Mutations in a minibinder against an Activator of Hsp90 ATPase homologue domain

The starting design is a 66-residue minibinder that lays two helices against loops of its target, the Activator of Hsp90 ATPase homologue 1/2-like C-terminal domain-containing protein from Hymenobacteraceae. All structures and binding changes described here are computational predictions, not experimental observations.

Target sequence: MASYQDFVISQEINAPVEKVWHAWTQAENLKQWWSPAGFDLQVKEFNPTPNGTFLYGMSAEGMPTMWGKCTYQKVEAPNRLEYIDAFTDEEGNLQAAPFSEAWPVEMYNVVTLQEQNGKTLLTLTGKPINATPQEEQTYFEGHAAMHQSYSGIFNQLEEFLK

Starting binder sequence: MSKKEKRRAKIKELKKNLKKALETIEKIEERNKGGGMSEEDANKLKFLKMYADYAKKNIEYLESQD

Predicted starting complex, target first:
């Protein structure tokens, strides 16, 4: 069986690591930058600690709210977050992504932050977990679109931190 | 609610959402006929089209289960 590469994006953020860390780990900050442009973020639950949850909804005109949940696996301030990001209903129960039959329901994401000369190198990697072979392939084929989307979101993070 | 009643409720919801998504796609495309689409509208349009395709396929599948 072929194994797919993980998704990877790195971006330098013109801010010190402690500010970037706080932007990721405070709900009031996430609301300012974490959703794609044109979407509003609701936060129903936010506990950025191991086994804690972040239950969120993303809304835009003409669509039902897309609910999701992060379940934190590691929170190692100020340098590392690991979490399972999943599509859910409003109560946090797992359900299929509301835009693709074969998109994985659960993704394991790792965010690392390394400060260099007063700026922060942010790296996010992602992979599907508990996924069918078709879901793994669909996720892999989506890497370029994901990279473009995350690049836009991380540009919003940099703007928020200015 | 029975399985059949739950399936029919889901179909109704999907049809309502699909109609709204299609109307919103038309609205966004119309307001951008002159070009220069913002990143916000481009993102909305992308996700609306993905959702509409999903909803249409899901409706077809669920209706086939009757």
């Amino acid at each position: 069986m072929a194994s797919y590469q993980d998704f990877v994006i790195s971006q330098e953020i013109n801010a010190p690591v402690e500010k970037v860390w706080h932007a990721w780990t405070q709900a009031e900050n996430l609301k300012q930058w974490w959703s794609p442009a044109g979407f509003d973020l609701q936060v129903k639950e936010f506990n950025p600690t191991p086994n804690g949850t972040f239950l969120y909804g993303m809304s835009a005109e003409g669509m039902p709210t897309m609910w999701g949940k992060c379940t934190y696996q590691k929170v190692e301030a100020p340098n590392r977050l690991e979490y399972i990001d999943a599509f859910t209903d409003e109560e946090g129960n797992l359900q299929a992504a509301p835009f693709s039959e074969a998109w994985p329901v659960e993704m394991y994401n790792v965010v690392t932050l390394q400060e260099q000369n007063g700026k922060t190198l942010l790296t996010l990697t992602g992979k599907p977990i508990n996924a069918t072979p078709q879901e793994e392939q669909t996720y892999f084929e989506g890497h370029a679109a994901m990279h473009q989307s995350y690049s836009g979101i991380f540009n919003q993070l940099e703007e928020f931190l200015k | 609610m029975s399985k059949k009643e739950k399936r029919r409720a889901k179909i109704k919801e999907l049809k309502k959402n699909l109609k709204k998504a299609l109307e919103t796609i038309e609205k966004i495309e119309e307001r951008n006929k002159g070009g220069g689409m913002s990143e916000e509208d481009a993102n909305k349009l992308k996700f609306l089209k993905m959702y509409a395709d999903y909803a249409k396929k899901n409706i077809e599948y669920l209706e086939s289960q009757d």

Binder helix 1 runs along the target loop from E61 to P64. Helix 2 touches the same loop and two others, around target A37 and F99. Each step mutates the best design so far, called the baseline.

Step 1. N17F replaces a helix 1 asparagine that rests against target P64. With this mutation, binding is expected to increase relative to the starting design. The binder shifts, F17 touches target P64, M66 and F99, and binder K10 and L14 reach target E101 and F99, respectively. An aromatic ring probably covers this nonpolar patch better than a small amide does. The variant becomes the baseline.

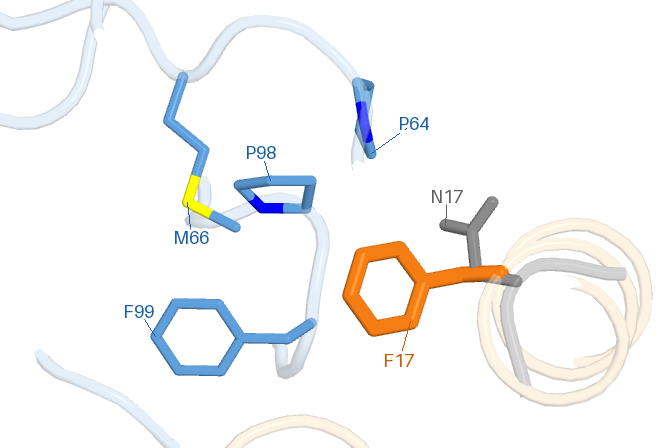
N17F near target P64, M66, P98 and F99, with the old binder laid onto the new pose, the old side chain gray, the new one orange and target residues blue. In every panel, a dashed line is a polar contact in that particular model; the discussion ignores those that don't recur across predictions.

Step 2. N43S and F47H alter helix 2, where N43 hydrogen-bonds to the backbone of target A37 and F47 contacts target P36, F39 and S149. The predicted outcome for target engagement is an improvement. S43 keeps the backbone bond and fits against A37, while H47 retains P36 and F39 and hydrogen-bonds to S149. Histidine may suit a site that combines nonpolar surface with a hydroxyl, though neither mutation is tested alone. Both are carried forward.

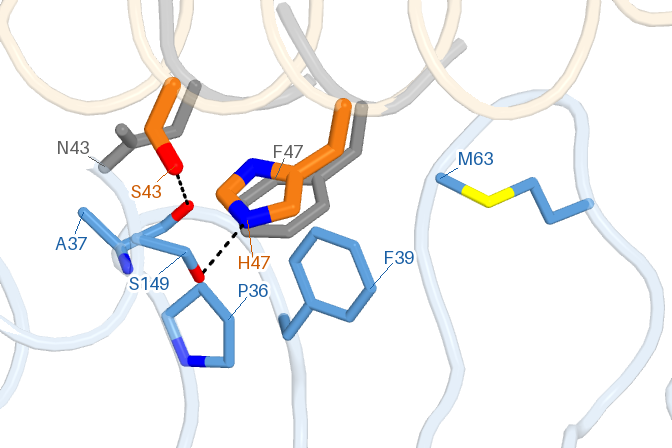
F47H and N43S with target P36, A37, F39, M63 and S149.

Step 3. K44R changes a helix 2 lysine that lies against target G38 and E61, forming a salt bridge with the latter. Following the mutation, the modelled complex is about equally stable. R44 touches only G38, which suggests that this salt bridge is dispensable. The baseline is kept.

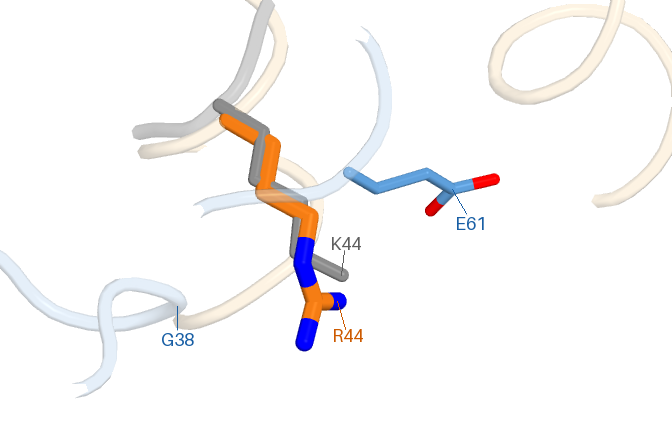
K44R beside target G38 and E61.

Step 4. K46T and A55V both fall in helix 2. K46 grazes target Q148 and S149, and A55 shares a backbone-to-backbone hydrogen bond with target F99. Binding is expected to fall far below the baseline, which stands. T46 only brushes Q148, V55 presses on F99, and binder N58 loses its hydrogen bond to the backbone of target E101. The branched valine may hold the helix away from this loop, but its effect cannot be separated from that of K46T.

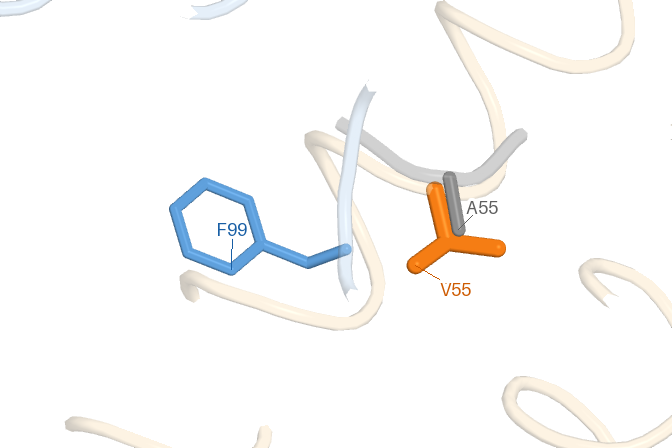
A55V next to target F99.

Step 5. K46F puts an aromatic ring in place of the lysine that skims target Q148 and S149. The computed outcome for engagement is essentially no change. F46 settles against target A145 and Q148, but contact at this edge of the interface appears to add little. The mutation is not retained.

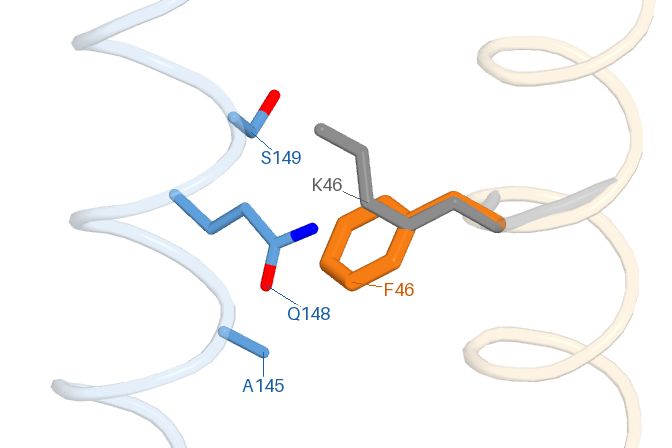
K46F with target A145, Q148 and S149.

Step 6. E40K reverses the charge of a helix 2 residue lying against target A37 and G38. The complex is predicted to be about as stable as before. K40 touches the same two residues, both uncharged, which may explain the indifference to charge. The baseline is unchanged.

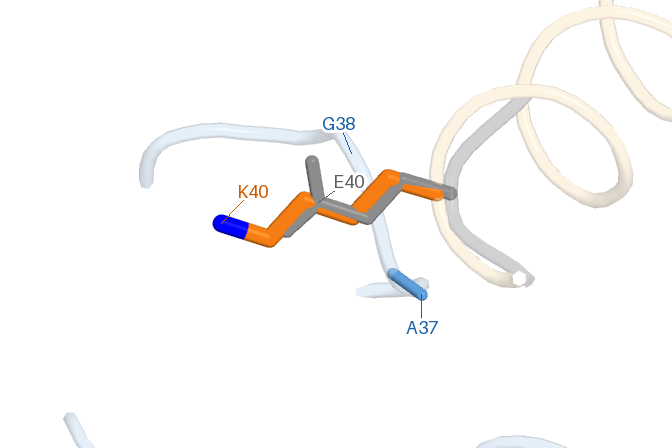
E40K beside target A37 and G38.

Step 7. K44R, K46F and Y61H are combined in helix 2. In the baseline, K44 pairs with target E61, K46 grazes target Q148 and S149, and Y61 rests on target Q134. Binding is expected to stay level. R44 gives up the salt bridge, F46 contacts target A145, Q148 and S149, and H61 scarcely reaches Q134. Since the first two mutations are neutral alone, the Y61 contact is probably minor too. None is adopted.

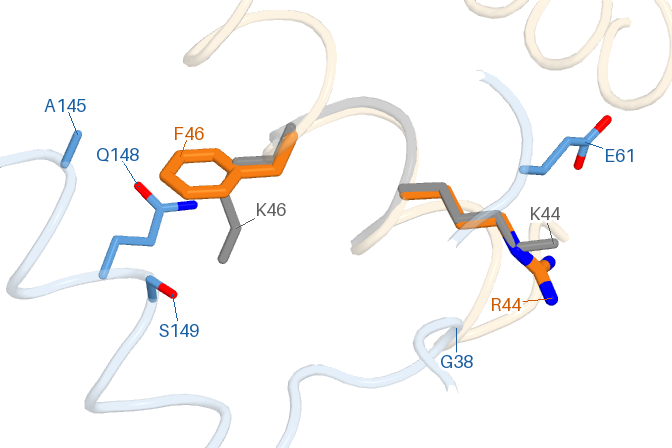
K44R and K46F with target G38, E61, A145, Q148 and S149.

Step 8. F17H changes the helix 1 ring that covers target P64, P98 and F99, and E40M replaces the glutamate beside target A37 and G38. The predicted outcome for engagement is a large loss. H17 keeps only P64, M40 keeps only G38, and binder K10 leaves target E101. Given the tolerance for E40K, the smaller, more polar ring at position 17 is the likelier cause, although it is not isolated. Both mutations are discarded.

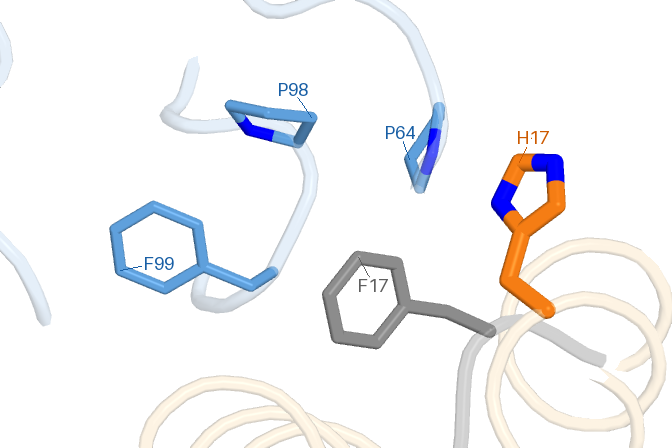
F17H near target P64, P98 and F99.

Step 9. E13R, F17Y and E30A alter helix 1. Neither glutamate has a steady contact with the target, while F17 sits on target P64, P98 and F99. Following these mutations, the modelled complex is more stable. R13 hydrogen-bonds to the backbone of target A97 and P98 and forms a salt bridge with target E101. Y17 keeps the ring's contacts and adds target M63, which binder K20 and A21 now also touch, while A30 stays out of the interface. The gain plausibly comes from R13, Y17 or both, and all three mutations enter the baseline.

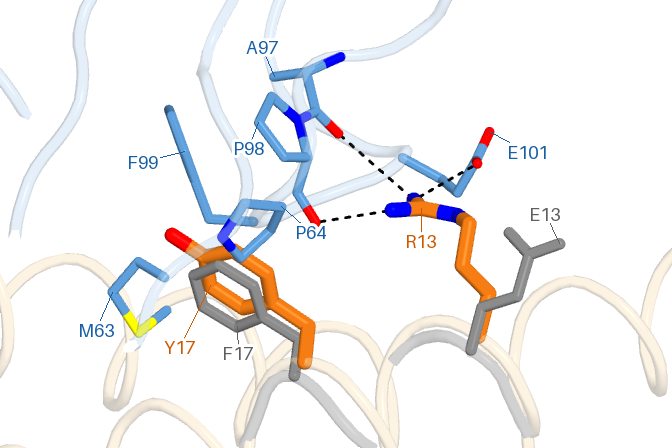
F17Y and E13R with target M63, P64, A97, P98, F99 and E101.

Step 10. Y17V and H47M remove a ring from each helix. Y17 spans target M63, P64, P98 and F99, and H47 contacts target P36 and F39 while hydrogen-bonding to S149. Binding is expected to decrease sharply. V17 reaches only P64, and M47 touches F39 and M63 without the hydrogen bond. The binder shifts, and its R13 loses hold of P98. Either ring, or both, may be needed to seat the helices. The baseline stays.

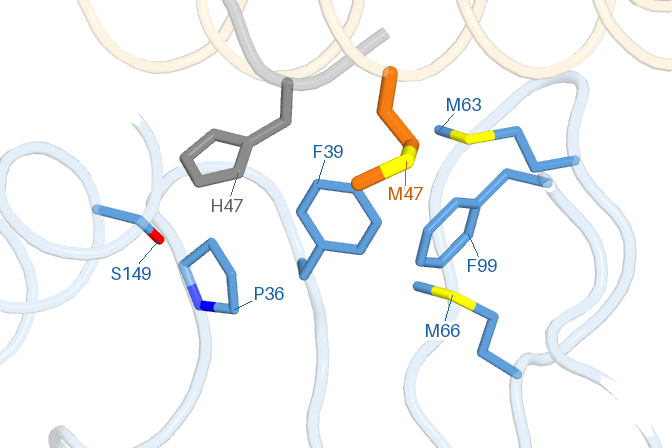
H47M among target P36, F39, M63, M66, F99 and S149.

Step 11. R31K shortens a helix 1 residue that forms a salt bridge with target E61. The predicted effect on engagement is negligible. K31 makes no lasting target contact, but binder T24 and K44 gain hydrogen bonds to the backbone of target G62 and E61, respectively, which may compensate. The baseline keeps R31.

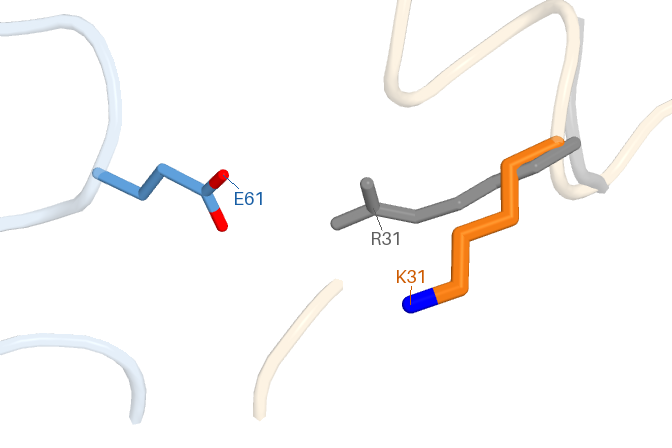
R31K and target E61.

Step 12. A55W greatly enlarges the helix 2 residue whose backbone bonds to that of target F99. The resulting complex is predicted to be far less stable. W55 contacts target P64 and hydrogen-bonds to the backbone of target P98, but the F99 bond is gone. The binder moves, and its R13 loses both P98 and the salt bridge to target E101. As may also be true of valine, the extra bulk seems to prevent a close approach to this loop. The mutation is dropped.

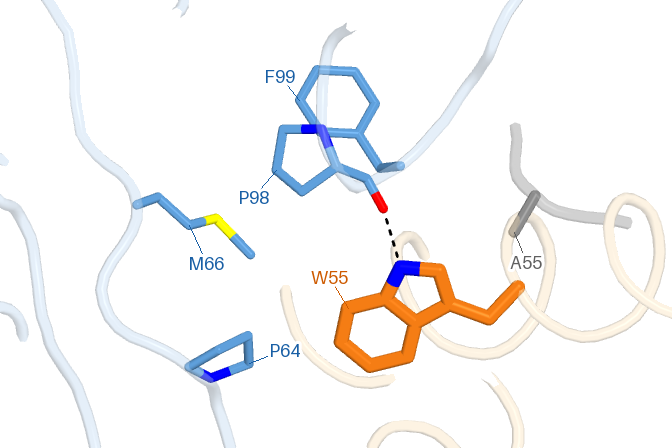
A55W with target P64, M66, P98 and F99.

Step 13. E40Q removes the charge from the helix 2 glutamate, which now touches only target G38. Binding is expected to remain level with the baseline. Q40 makes the same contact, again suggesting that charge matters little here. E40 is retained.

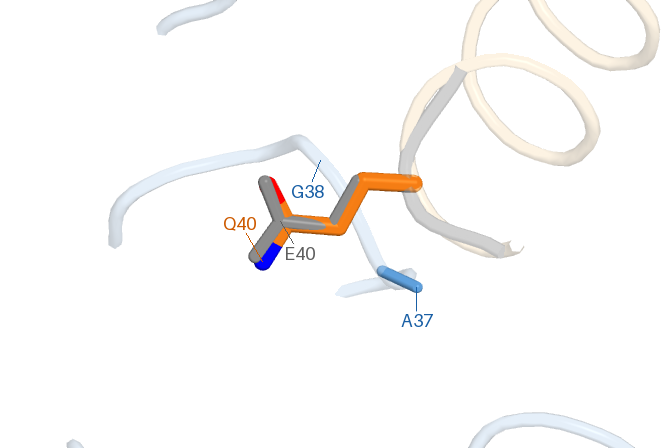
E40Q near target A37 and G38.

Step 14. E40D shortens the same side chain beside target G38 while keeping its charge. The computed outcome is no appreciable change in engagement. D40 adds a hydrogen bond to the G38 backbone, which may merely replace one made with water. The baseline stands.

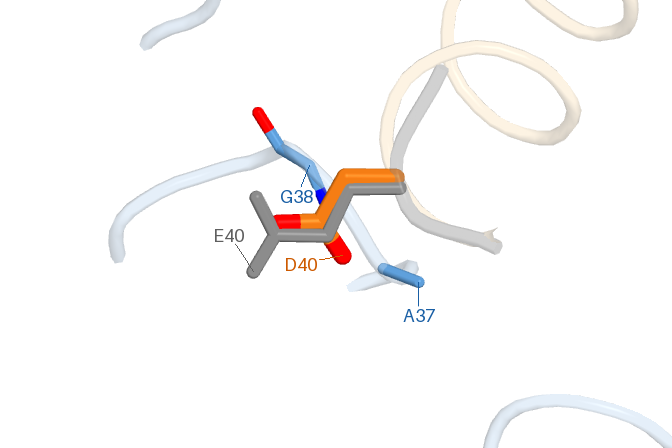
E40D next to target A37 and G38.

Step 15. L48V and Y54L trim two helix 2 residues, with L48 lying on target M63 and Y54 on target F99, W103 and T138. Following the pair, the modelled complex is about equally stable. V48 still meets M63, and L54 keeps F99 and W103 while losing T138. Smaller nonpolar side chains apparently preserve enough of the packing. Neither is carried forward.

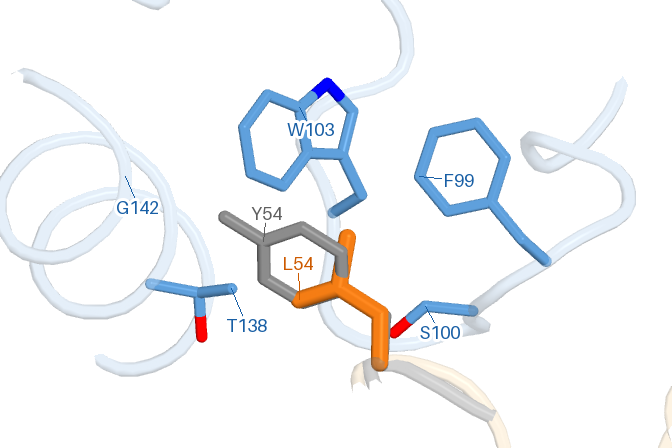
Y54L with target F99, S100, W103, T138 and G142.

Step 16. R13Y, E40L and Y54G span both helices. R13 bonds to target A97, P98 and E101, E40 touches target G38, and Y54 covers target F99, W103 and T138. Binding is expected to drop steeply. In a shifted pose, Y13 only brushes target P64 and G54 hardly meets F99, although L40 contacts target A37 and G38. Losing two holds on the loop around F99 is the likely cause, but the individual effects are unresolved. The baseline is kept.

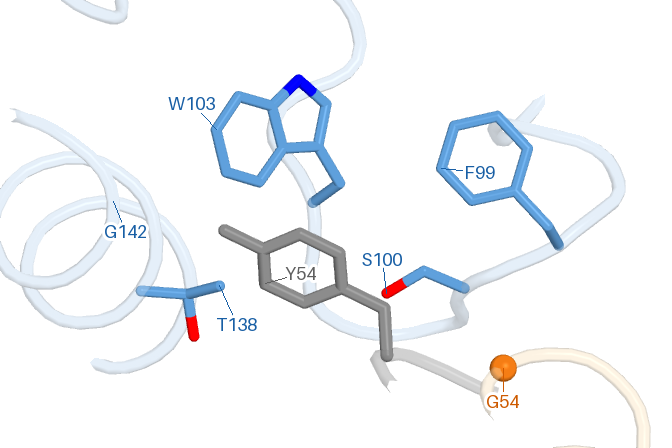
Y54G with target F99, S100, W103, T138 and G142.

The best design overall comes from step 9. It carries E13R, N17Y, E30A, N43S and F47H relative to the start and is predicted to bind far better, with a confidently modelled interface.

Final binder sequence: MSKKEKRRAKIKRLKKYLKKALETIEKIEARNKGGGMSEEDASKLKHLKMYADYAKKNIEYLESQD

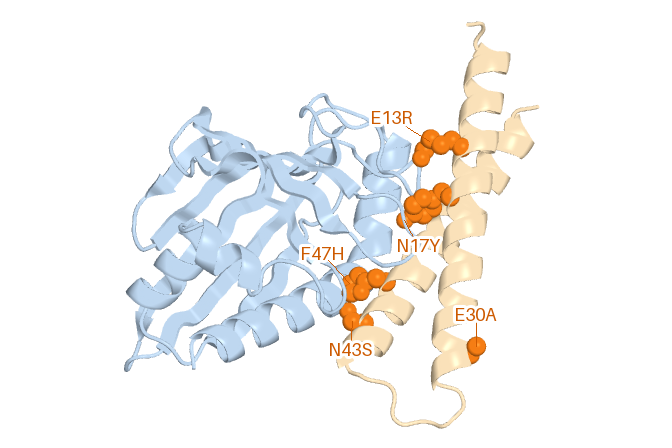
The whole final complex, with the target pale blue, the binder pale orange and side chains that differ from the start as orange spheres.

The predictions favor a binder that holds the target loop from A97 to W103 with both helices. On helix 1, they favor phenylalanine or tyrosine at position 17, bridging target P64 and F99, and arginine at 13, reaching the loop backbone and target E101. On helix 2, they favor a small alanine at 55, which allows backbone pairing with target F99, and a substantial hydrophobic side chain such as tyrosine or leucine at 54. Near target A37, F39 and S149, binder S43 and H47 combine packing with hydrogen bonds. Support for these two, as for R13, comes only from combined mutations.

Binder positions 31, 40, 44, 46, 48 and 61 each accept at least one substitution with little predicted effect, and neither salt bridge to target E61 appears essential alone. The clearest thing to avoid is bulk at binder position 55. The predictions also disfavor combinations that put histidine or valine at 17, or that remove the arginine at 13 along with the side chain at 54.